The target is ubiquitin-like small modifier protein 1 from Symbiobacterium; the stretch used may be one domain of it: MRIRLYGLLRDAAERQTALEMDVCEGETVGSLIDRLVAKYPRMRPLLFERPGVLYRHVMIVRNGRDVRDGEGLATPVLPDDEMAIFPPSAGG
The starting binder is a nanobody, numbered here sequentially along its chain: EVQLVESGGGLVQAGESLRLSCAASGSVSNINFRGWYRQPPGKQREGVAAIFSDGFAYYAESVKGRFAISKANAKNTVYLQMNSLRPEDTAVYYCKVFYGGEVYWGQGTQVTVSS

Computed backbone of the complex, before any changes:
């Protein structure tokens, strides 16, 4: 699964613009993001207000669609999916 | 704040083309996400196309090869070129913008494709 990073997330990911991650059985957007943050801890303050609660100013796009237009963090993910993550720009 | 003005909808025959425009007003720069959604009669709103700040574009499978999303950054405008229109493309089309950590929606423009 490919994950495209934008803004300050690139700095938090050692200046990578995209990542590859394996998809676990039963994985959701939320569980994938938790695993991503576990690998790159500096992403956590950019993405989460508190454990399990995404900042409302963060956009996660799965296959071109904002996950908030569907099941949000509970959205299932598949190995061939592409994801993009946009952190808060106004949040500094 | 950001205000979105959509234009370009209308009534066309199957096989014809339309170009939708969505202009963002206000003090905006570096818009991260711009997308087109549509709501067919009696159905839920669905994603049609999206373009990111770096130019990556995505399309729903049903419109691939017929629709093209593009942007003019100097005008803060996103376009949807809709070619080879079909009756099933009939819907209200909305633009969506993510800017400054906030989501903005246009008011929608009707596209009707008659057979």
């Amino acid at each position: 699964m490919r994950i495209r990073l934008y803004g300050l997330l690139r700095d938090a990911a050692e200046r990578q613009t995209a990542l590859e991650m394996d998809v676990c059985e039963g994985e959701t957007v939320g569980s994938l993001i938790d695993r991503l943050v576990a690998k790159y801890p500096r992403m956590r303050p950019l993405l989460f207000e508190r454990p399990g609660v995404l900042y409302r100013h963060v956009m996660i796009v799965r296959n071109g669609r904002d996950v908030r237009d569907g099941e949000g963090l509970a959205t299932p993910v598949l190995p061939d999916d592409e994801m993009a993550i946009f952190p808060p720009s106004a949040g500094g | 704040e950001v205000q979105l003005v959509e234009s370009g909808g209308g009534l066309v025959q199957a096989g014809e083309s339309l170009r939708l425009s969505c202009a963002a007003s206000g003090s905006v720069s570096n818009i991260n996400f711009r997308g087109w959604y549509r709501q067919p009669p009696g159905k839920q709103r669905e994603g049609v196309a999206a373009i990111f700040s770096d130019g990556f574009a995505y399309y729903a499978e049903s419109v691939k090869g017929r629709f093209a999303i593009s942007k003019a950054n100097a005008k803060n405008t996103v376009y949807l070129q809709m070619n080879s229109l079909r009756p099933e493309d009939t819907a209200v089309y909305y633009c969506k913008v993510f800017y400054g950590g906030e989501v903005y929606w246009g008011q929608g423009t009707q596209v009707t494709v008659s057979s």
All the structures and binding effects described below were computed; none was measured in a laboratory.

The first step tested K96R + F98L, both in CDR3. In the starting design, K96 lay against the target's D66 and formed salt bridges with D66 and D69, while F98 sat on H57, M59 and F86. It seems, from the prediction, that the K96R + F98L variant bound the target far less strongly than the baseline, so the starting design stayed in place. The model did not settle on a placement for this variant, so no new contacts can be read. Arginine keeps lysine's positive charge, so lost charge cannot be the explanation. Leucine is smaller than phenylalanine and has no ring, which may have mattered, but the two mutations were not separated.

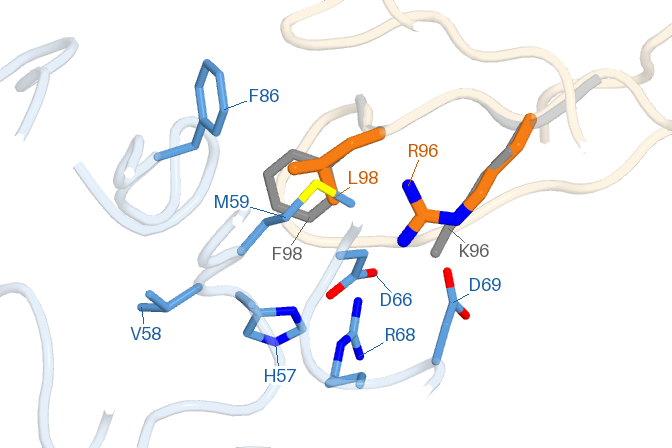
K96R and F98L laid onto the earlier design's pose, near the target's H57, M59, D66, D69 and F86; the old side chains are gray, the new ones orange and the target's residues blue. The close-ups each come from a single predicted structure, whose polar contacts are dashed; the discussion ignores those that don't recur across predictions.

The second step was a single mutation in CDR1, F33Y. F33 rested on the target's M59 and V61, a greasy patch. The F33Y variant's affinity for the target was estimated to be higher than that of the baseline, and Y33 was carried forward. The new ring kept M59 and V61, reached F86 as well, and its side chain formed a hydrogen bond to the backbone of G64. Tyrosine is phenylalanine plus a hydroxyl group, so the likely gain is one polar contact added without giving up the greasy ones.

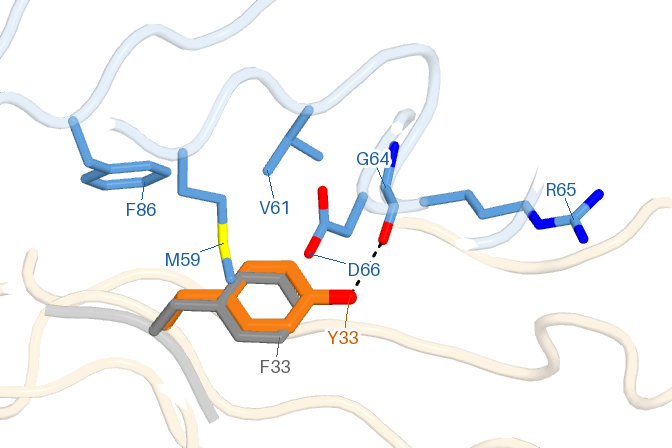
F33Y beside the target's M59, V61, G64 and F86.

Next came Y58M in CDR2. Y58 made hydrogen bonds to the target's R4 and E82 and lay against N63, G64 and E82. Once the Y58M variant was adopted, the binder was predicted to bind the target more loosely, and Y58 was kept. M58 still covered N63, G64 and E82 and added M83 and A84, but it made neither hydrogen bond. Elsewhere, the binder's E102 lost its hydrogen bond to H57. Methionine's side chain is greasy and cannot replace tyrosine's polar contacts, which may be why the extra packing did not pay here.

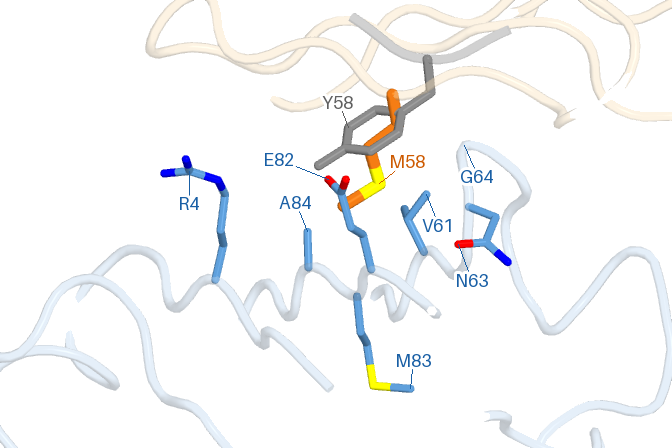
Y58M beside the target's R4, N63, G64, E82, M83 and A84.

The fourth step combined F52Y + Y58L in CDR2 with G101E in CDR3. F52 covered the target's V61, A84 and F86; Y58 had the contacts just described; G101 made a hydrogen bond from its backbone to H57. Predicted binding verdict, F52Y + Y58L + G101E in the binder: steady, with no clear difference from the baseline, which was left unchanged. Y52 spread onto R4 and Y6, and E101 kept the backbone bond while also touching H57 and P88. Against that, L58 lost the hydrogen bonds to R4 and E82, and E102 lost its bond to H57. Gains and losses may have cancelled, though the three mutations cannot be told apart.

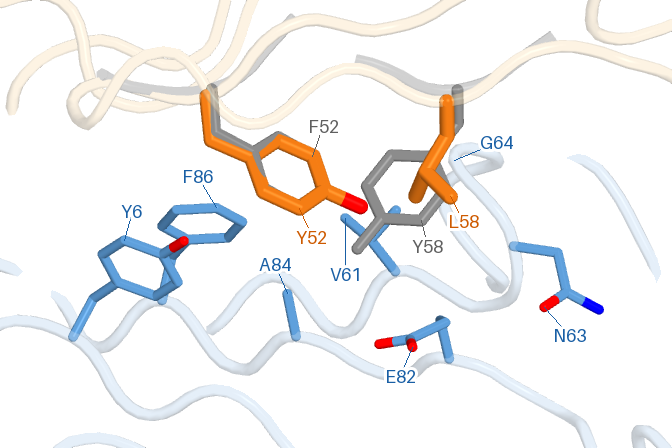
F52Y and Y58L beside the target's Y6, V61, N63, E82, A84 and F86.

The fifth step brought Y58M back, now paired with V103S in CDR3. Y58 still held R4 and E82 by hydrogen bonds, and V103 merely grazed the target's M59. With Y58M + V103S introduced, the predicted verdict for binding was improvement, and both mutations joined the baseline. M58 made the same contacts as when it was tried alone, while S103 now brushed D66. The binder's D54 gained a salt bridge with R4, but Y33 and F98 both drew away from F86, and K96 no longer lay against D66, though it kept its salt bridges. Since Y58M alone had been predicted to weaken binding, the serine made the difference in this pairing. A small polar side chain may suit the neighborhood of an acidic residue better than valine, but so light a contact explains little.

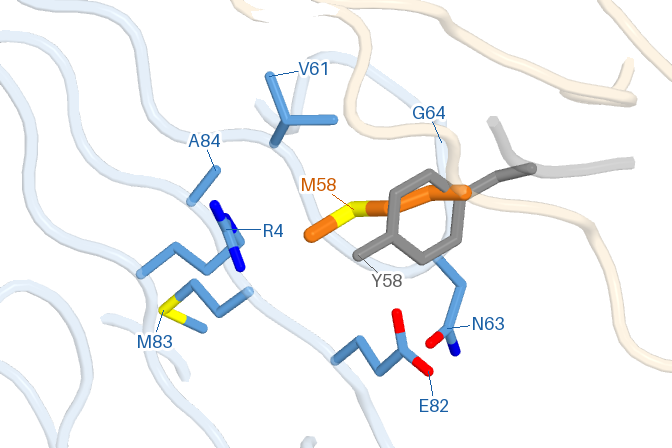
Y58M beside the target's R4, N63, G64, E82, M83 and A84.

Step six tested A50S in CDR2 with K96N + G100I in CDR3. A50 sat against the target's G64, K96 held D66 and D69 through salt bridges, and G100 skimmed R56 and H57. A50S + K96N + G100I probably impaired binding, and the predicted loss was large, so the baseline stood. No reliable placement emerged, and the new contacts are unknown. Asparagine is uncharged and cannot form lysine's salt bridges, a plausible contributor, but the other two mutations may have shared in the damage.

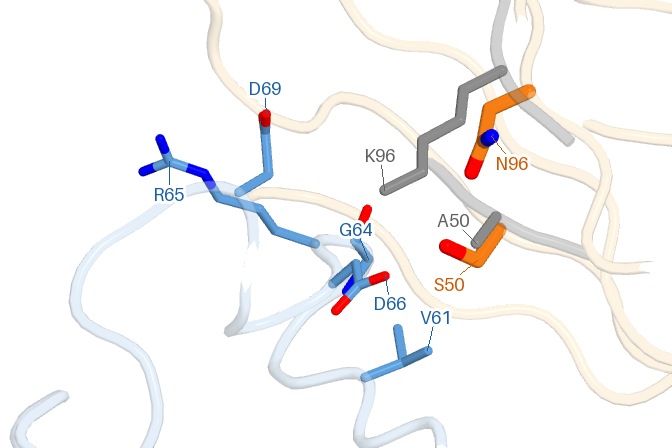
A50S and K96N near the target's G64, D66 and D69.

Step seven joined F56W in CDR2 to K96P in CDR3. F56 lay on the target's R4; K96 had its two salt bridges. It seems that the F56W + K96P variant bound the target far less strongly than the baseline, again as a prediction, and neither mutation was kept. The model gave no dependable pose. Proline has no charge to offer D66 and D69, which probably hurt, but this step cannot say what the tryptophan did.

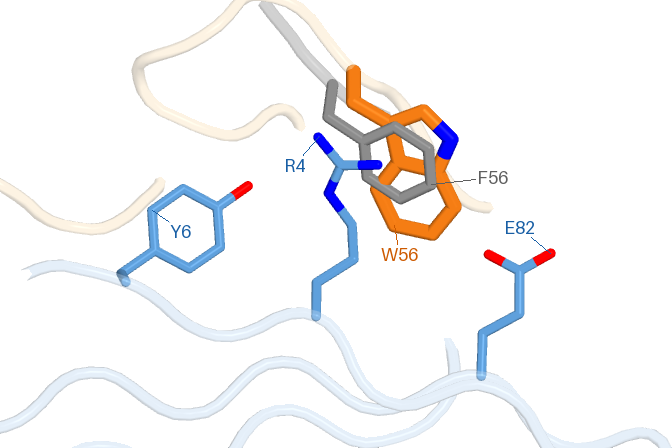
F56W laid onto the earlier design's pose, near the target's R4, Y6 and E82.

F56W then returned with a different partner, Y59Q, also in CDR2. F56 still rested on R4, and Y59 only brushed N63. The F56W + Y59Q variant's affinity for the target was estimated to be far lower than that of the baseline, which remained unchanged. This time there was a pose to inspect: W56 kept R4 and added E82 and M83, and Q59 brushed N63 as before. Those contacts do not explain so large a loss. A longer contact list is no guarantee of a better prediction.

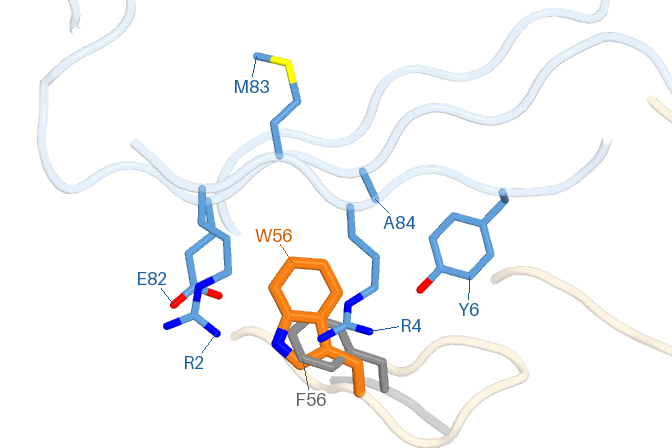
F56W beside the target's R4, Y6, E82 and M83.

The ninth step combined F52L + A57K in CDR2 with E102D in CDR3. F52 covered the target's Y6, V61, A84 and F86; A57 just reached E82; E102 formed a salt bridge with R56. Once the F52L + A57K + E102D variant was adopted, the binder was predicted to bind the target more tightly, and all three mutations were carried forward. L52 kept Y6 and F86 but lost V61 and A84, K57 made no lasting contact, and M58 let go of A84. D102 preserved the salt bridge with R56, as expected when one acid replaces another. The listed contacts shrank overall, so they don't account for the gain, and no single mutation can claim it.

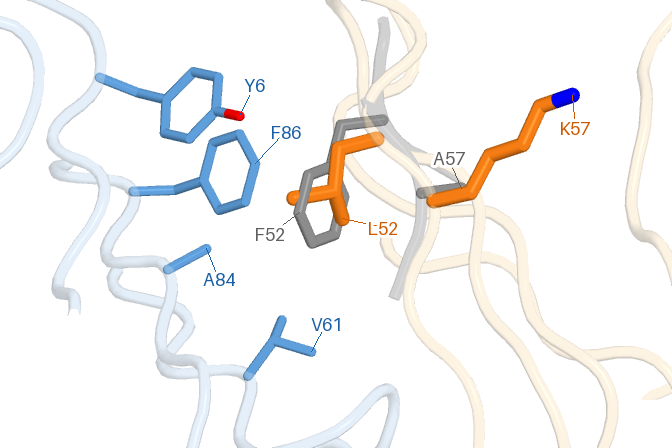
F52L and A57K near the target's Y6, V61, A84 and F86.

Step ten was G100L alone, in CDR3. In the new baseline, G100 made a hydrogen bond from its backbone to H57. Predicted binding verdict, G100L in the binder: steady, so glycine stayed. L100 lost that bond and lightly touched R56, H57 and S89 instead. Leucine's greasy surface may have made up for the lost polar contact.

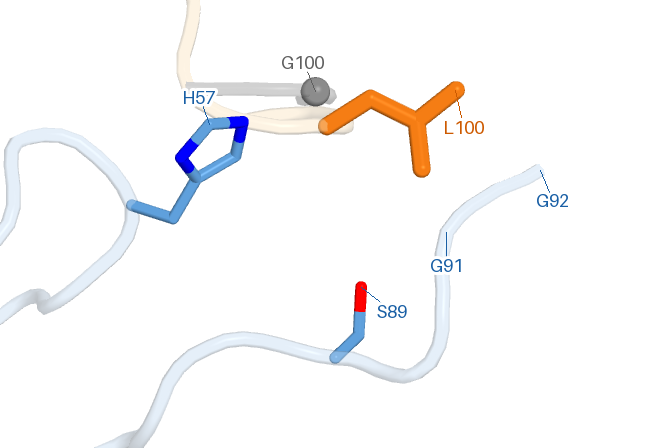
G100L near the target's H57, S89, G91 and G92.

The neighboring position was next, with G101L. G101 made a backbone hydrogen bond to the target's R56. With G101L introduced, the predicted verdict for binding was impairment, and the mutation was dropped. L101 lay against H57 and its backbone bonded to H57 rather than R56, while the binder's F98 lost its hold on H57. Leucine is much bulkier than glycine, so it may have taken H57 at the expense of F98.

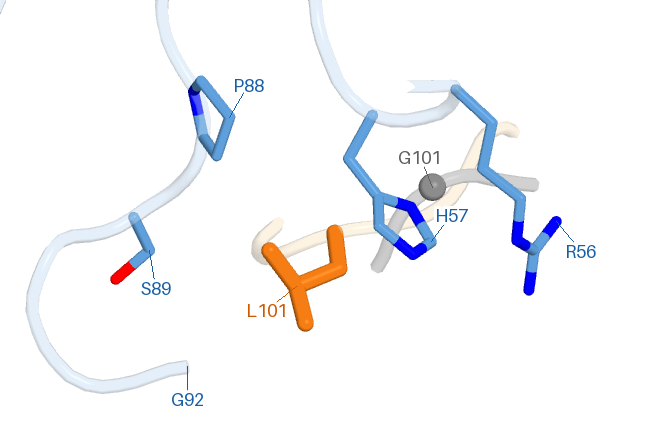
G101L near the target's R56, H57, P88 and S89.

Step twelve changed three loops at once: Y33F in CDR1, D54F in CDR2 and D102Q in CDR3. Y33 covered M59 and V61 and made its hydrogen bond to the backbone of G64. D54 touched Y6, with a hydrogen bond to it and a salt bridge to R4. D102 held R56 by a salt bridge. Y33F + D54F + D102Q probably impaired binding severely, according to the prediction, and the baseline was retained. F33 kept its greasy contacts but lost the hydrogen bond; F54 still lay on Y6; Q102 merely brushed R56. The binder's S53 moved onto Y6 and bonded to it through its backbone, while L52 lost Y6. Both salt bridges to target arginines disappeared along with the acids that made them, a likely cause, though the shares are unknown.

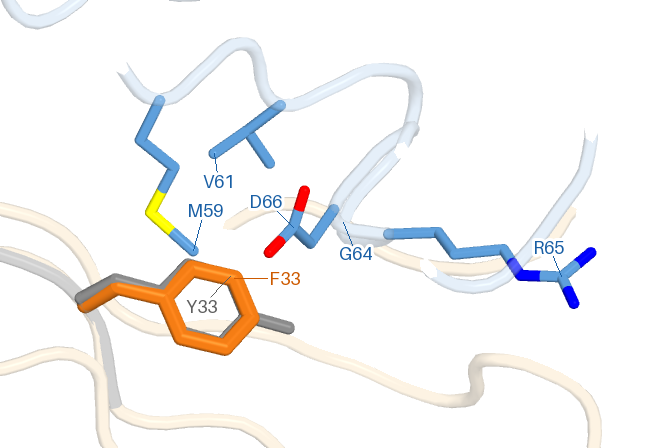
Y33F beside the target's M59, V61, G64 and D66.

Step thirteen paired A50P + D54L in CDR2 with D102E in CDR3. A50 rested on G64, D54 engaged R4 and Y6, and D102 held R56. It seems that the A50P + D54L + D102E variant was another far weaker binder than the baseline, by prediction, and nothing was carried forward. No trustworthy pose came out. Leucine cannot form the salt bridge that D54 made with R4, which is one probable loss; glutamate at least keeps the negative charge at 102.

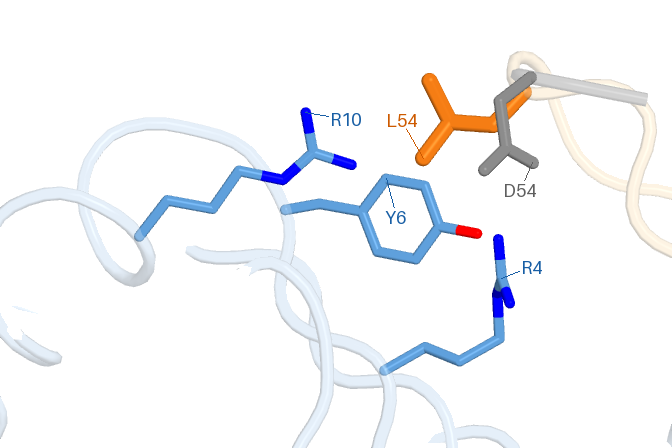
D54L laid onto the earlier design's pose, near the target's R4, Y6 and R10.

Step fourteen placed two tyrosines side by side in CDR3, G101Y + D102Y. G101 had its backbone hydrogen bond to R56, and D102 its salt bridge to the same residue. The G101Y + D102Y variant's affinity for the target was estimated to be lower than that of the baseline, which was kept. Y101 covered H57, S89 and A90, and its side chain bonded to the backbone of S89. Y102 found no stable partner, and F98 lost H57. The new contacts apparently did not repay the lost charge pairing with R56.

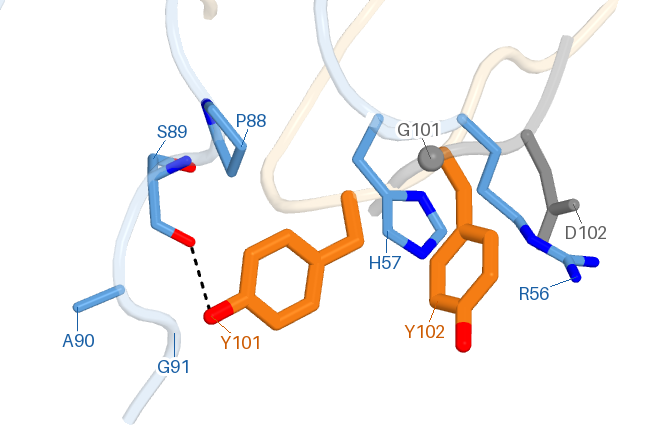
G101Y and D102Y beside the target's R56, H57, S89 and A90.

S53I, in CDR2, was tested by itself in step fifteen. S53 only skimmed the target's Y6 and F86. Once the S53I variant was adopted, the binder was predicted to bind the target more tightly, and I53 became part of the baseline. The isoleucine now lay firmly against Y6. Swapping a small polar side chain for a larger greasy one probably gave the aromatic ring of Y6 a better partner.

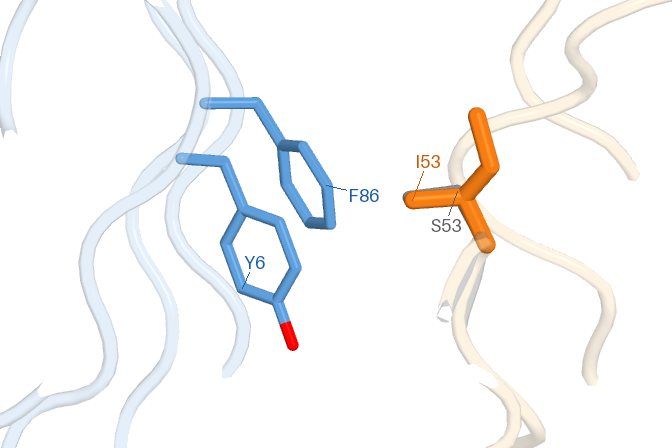
S53I beside the target's Y6 and F86.

Step sixteen combined Y33W in CDR1 with D102T + S103N in CDR3. Y33 held M59, V61 and the backbone of G64, D102 held R56, and S103 brushed D66. Predicted binding verdict, Y33W + D102T + S103N in the binder: much worsened, so the baseline was unchanged. W33 reproduced all of Y33's contacts, including the hydrogen bond, and N103 brushed D66 and D69. T102 only grazed R56, M58 lost V61 and M83, and the framework residue W105 lost D69. Threonine has no charge with which to pair R56, a likely part of the cost.

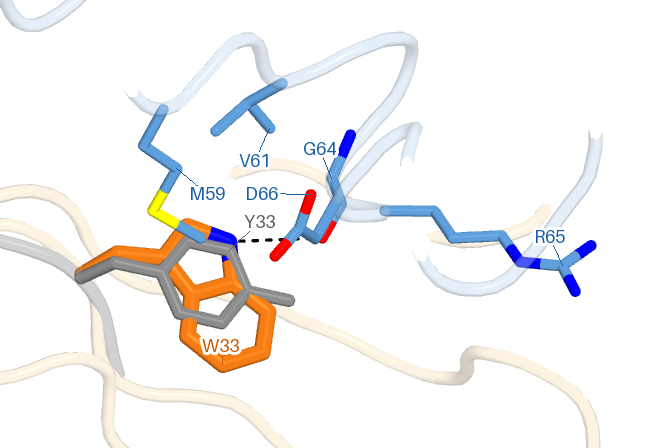
Y33W beside the target's M59, V61, G64 and D66.

Step seventeen was the subtle exchange L52I in CDR2. L52 sat on Y6 and F86. With L52I introduced, the predicted verdict for binding was impairment, and leucine was kept. I52 touched the same two residues, but D54 lost its salt bridge with R4, M58 lost M83 and F98 lost H57. Leucine and isoleucine are equally greasy and differ in shape, so the cause may be a poorer fit that disturbed the neighbors.

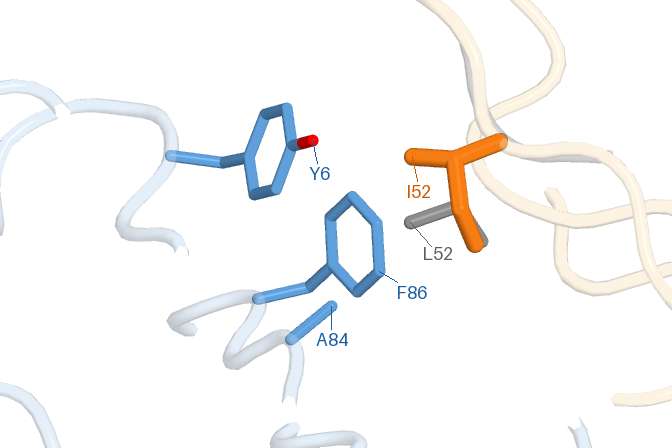
L52I beside the target's Y6, A84 and F86.

Step eighteen was F56I, also in CDR2, where F56 rested on R4. F56I probably made no difference to binding, as far as the prediction can tell, and the baseline kept its phenylalanine. I56 still covered R4, although D54 lost its salt bridge with R4 and M58 lost V61. An aromatic ring therefore does not appear essential here, and why the lost salt bridge cost so little is not clear from the contacts.

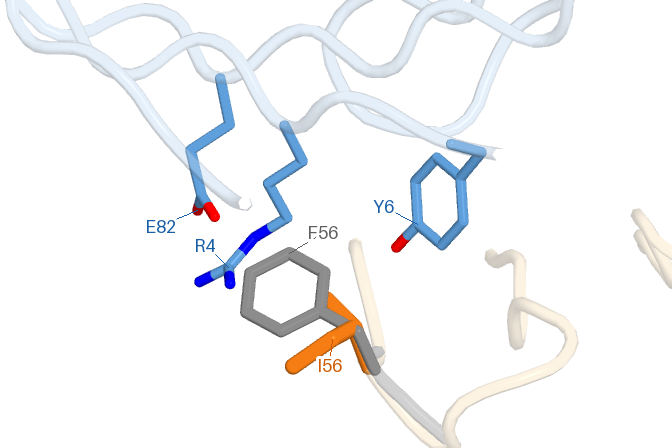
F56I beside the target's R4, Y6 and E82.

The best design overall was therefore the one reached with S53I. It carries F33Y, F52L, S53I, A57K, Y58M, E102D and V103S, and was predicted to bind far more strongly than the starting nanobody: EVQLVESGGGLVQAGESLRLSCAASGSVSNINYRGWYRQPPGKQREGVAAILIDGFKMYAESVKGRFAISKANAKNTVYLQMNSLRPEDTAVYYCKVFYGGDSYWGQGTQVTVSS

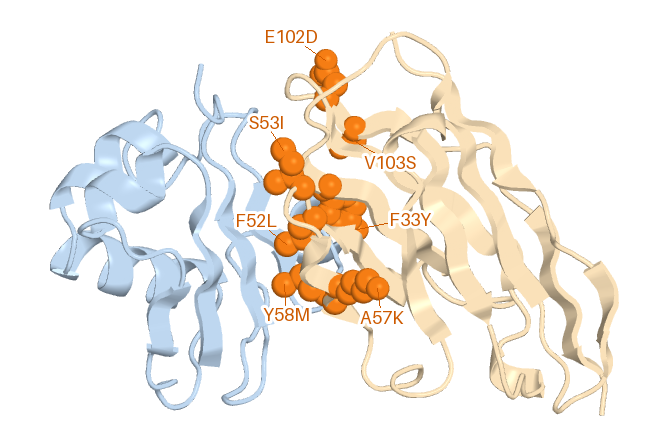
The whole final complex, with the target in pale blue, the binder in pale orange and the side chains that differ from the start as orange spheres.

What does this target want from a binder? The predictions favor greasy side chains over its exposed hydrophobic and aromatic residues, with charges placed opposite its own. At position 33, tyrosine suits M59 and V61 while also bonding to the backbone of G64. At 52 and 53, leucine and isoleucine cover Y6, and leucine reaches F86 too; isoleucine at 52 was predicted to be worse despite equal greasiness, so shape counts. Methionine at 58 is favored only alongside serine at 103.

For charge, the predictions favor keeping lysine at 96, facing D66 and D69. Every replacement there, even arginine, came with a large predicted loss, though always in company. Acids at 54 and 102 can pair with R4 and R56, and variants that removed them fared worse, again always with other mutations present. At 102, aspartate was part of an improving combination.

Some changes are best avoided. Tryptophan at 56 appeared in two variants with large predicted losses, whereas isoleucine there was neutral. Replacing A50, which sits close to G64, also coincided with large losses, so a small residue that already fits is a sensible choice. Glycine at 101 is favored over leucine, while at 100 leucine alone changed little. Above all, new contacts should be weighed against what the neighboring residues give up.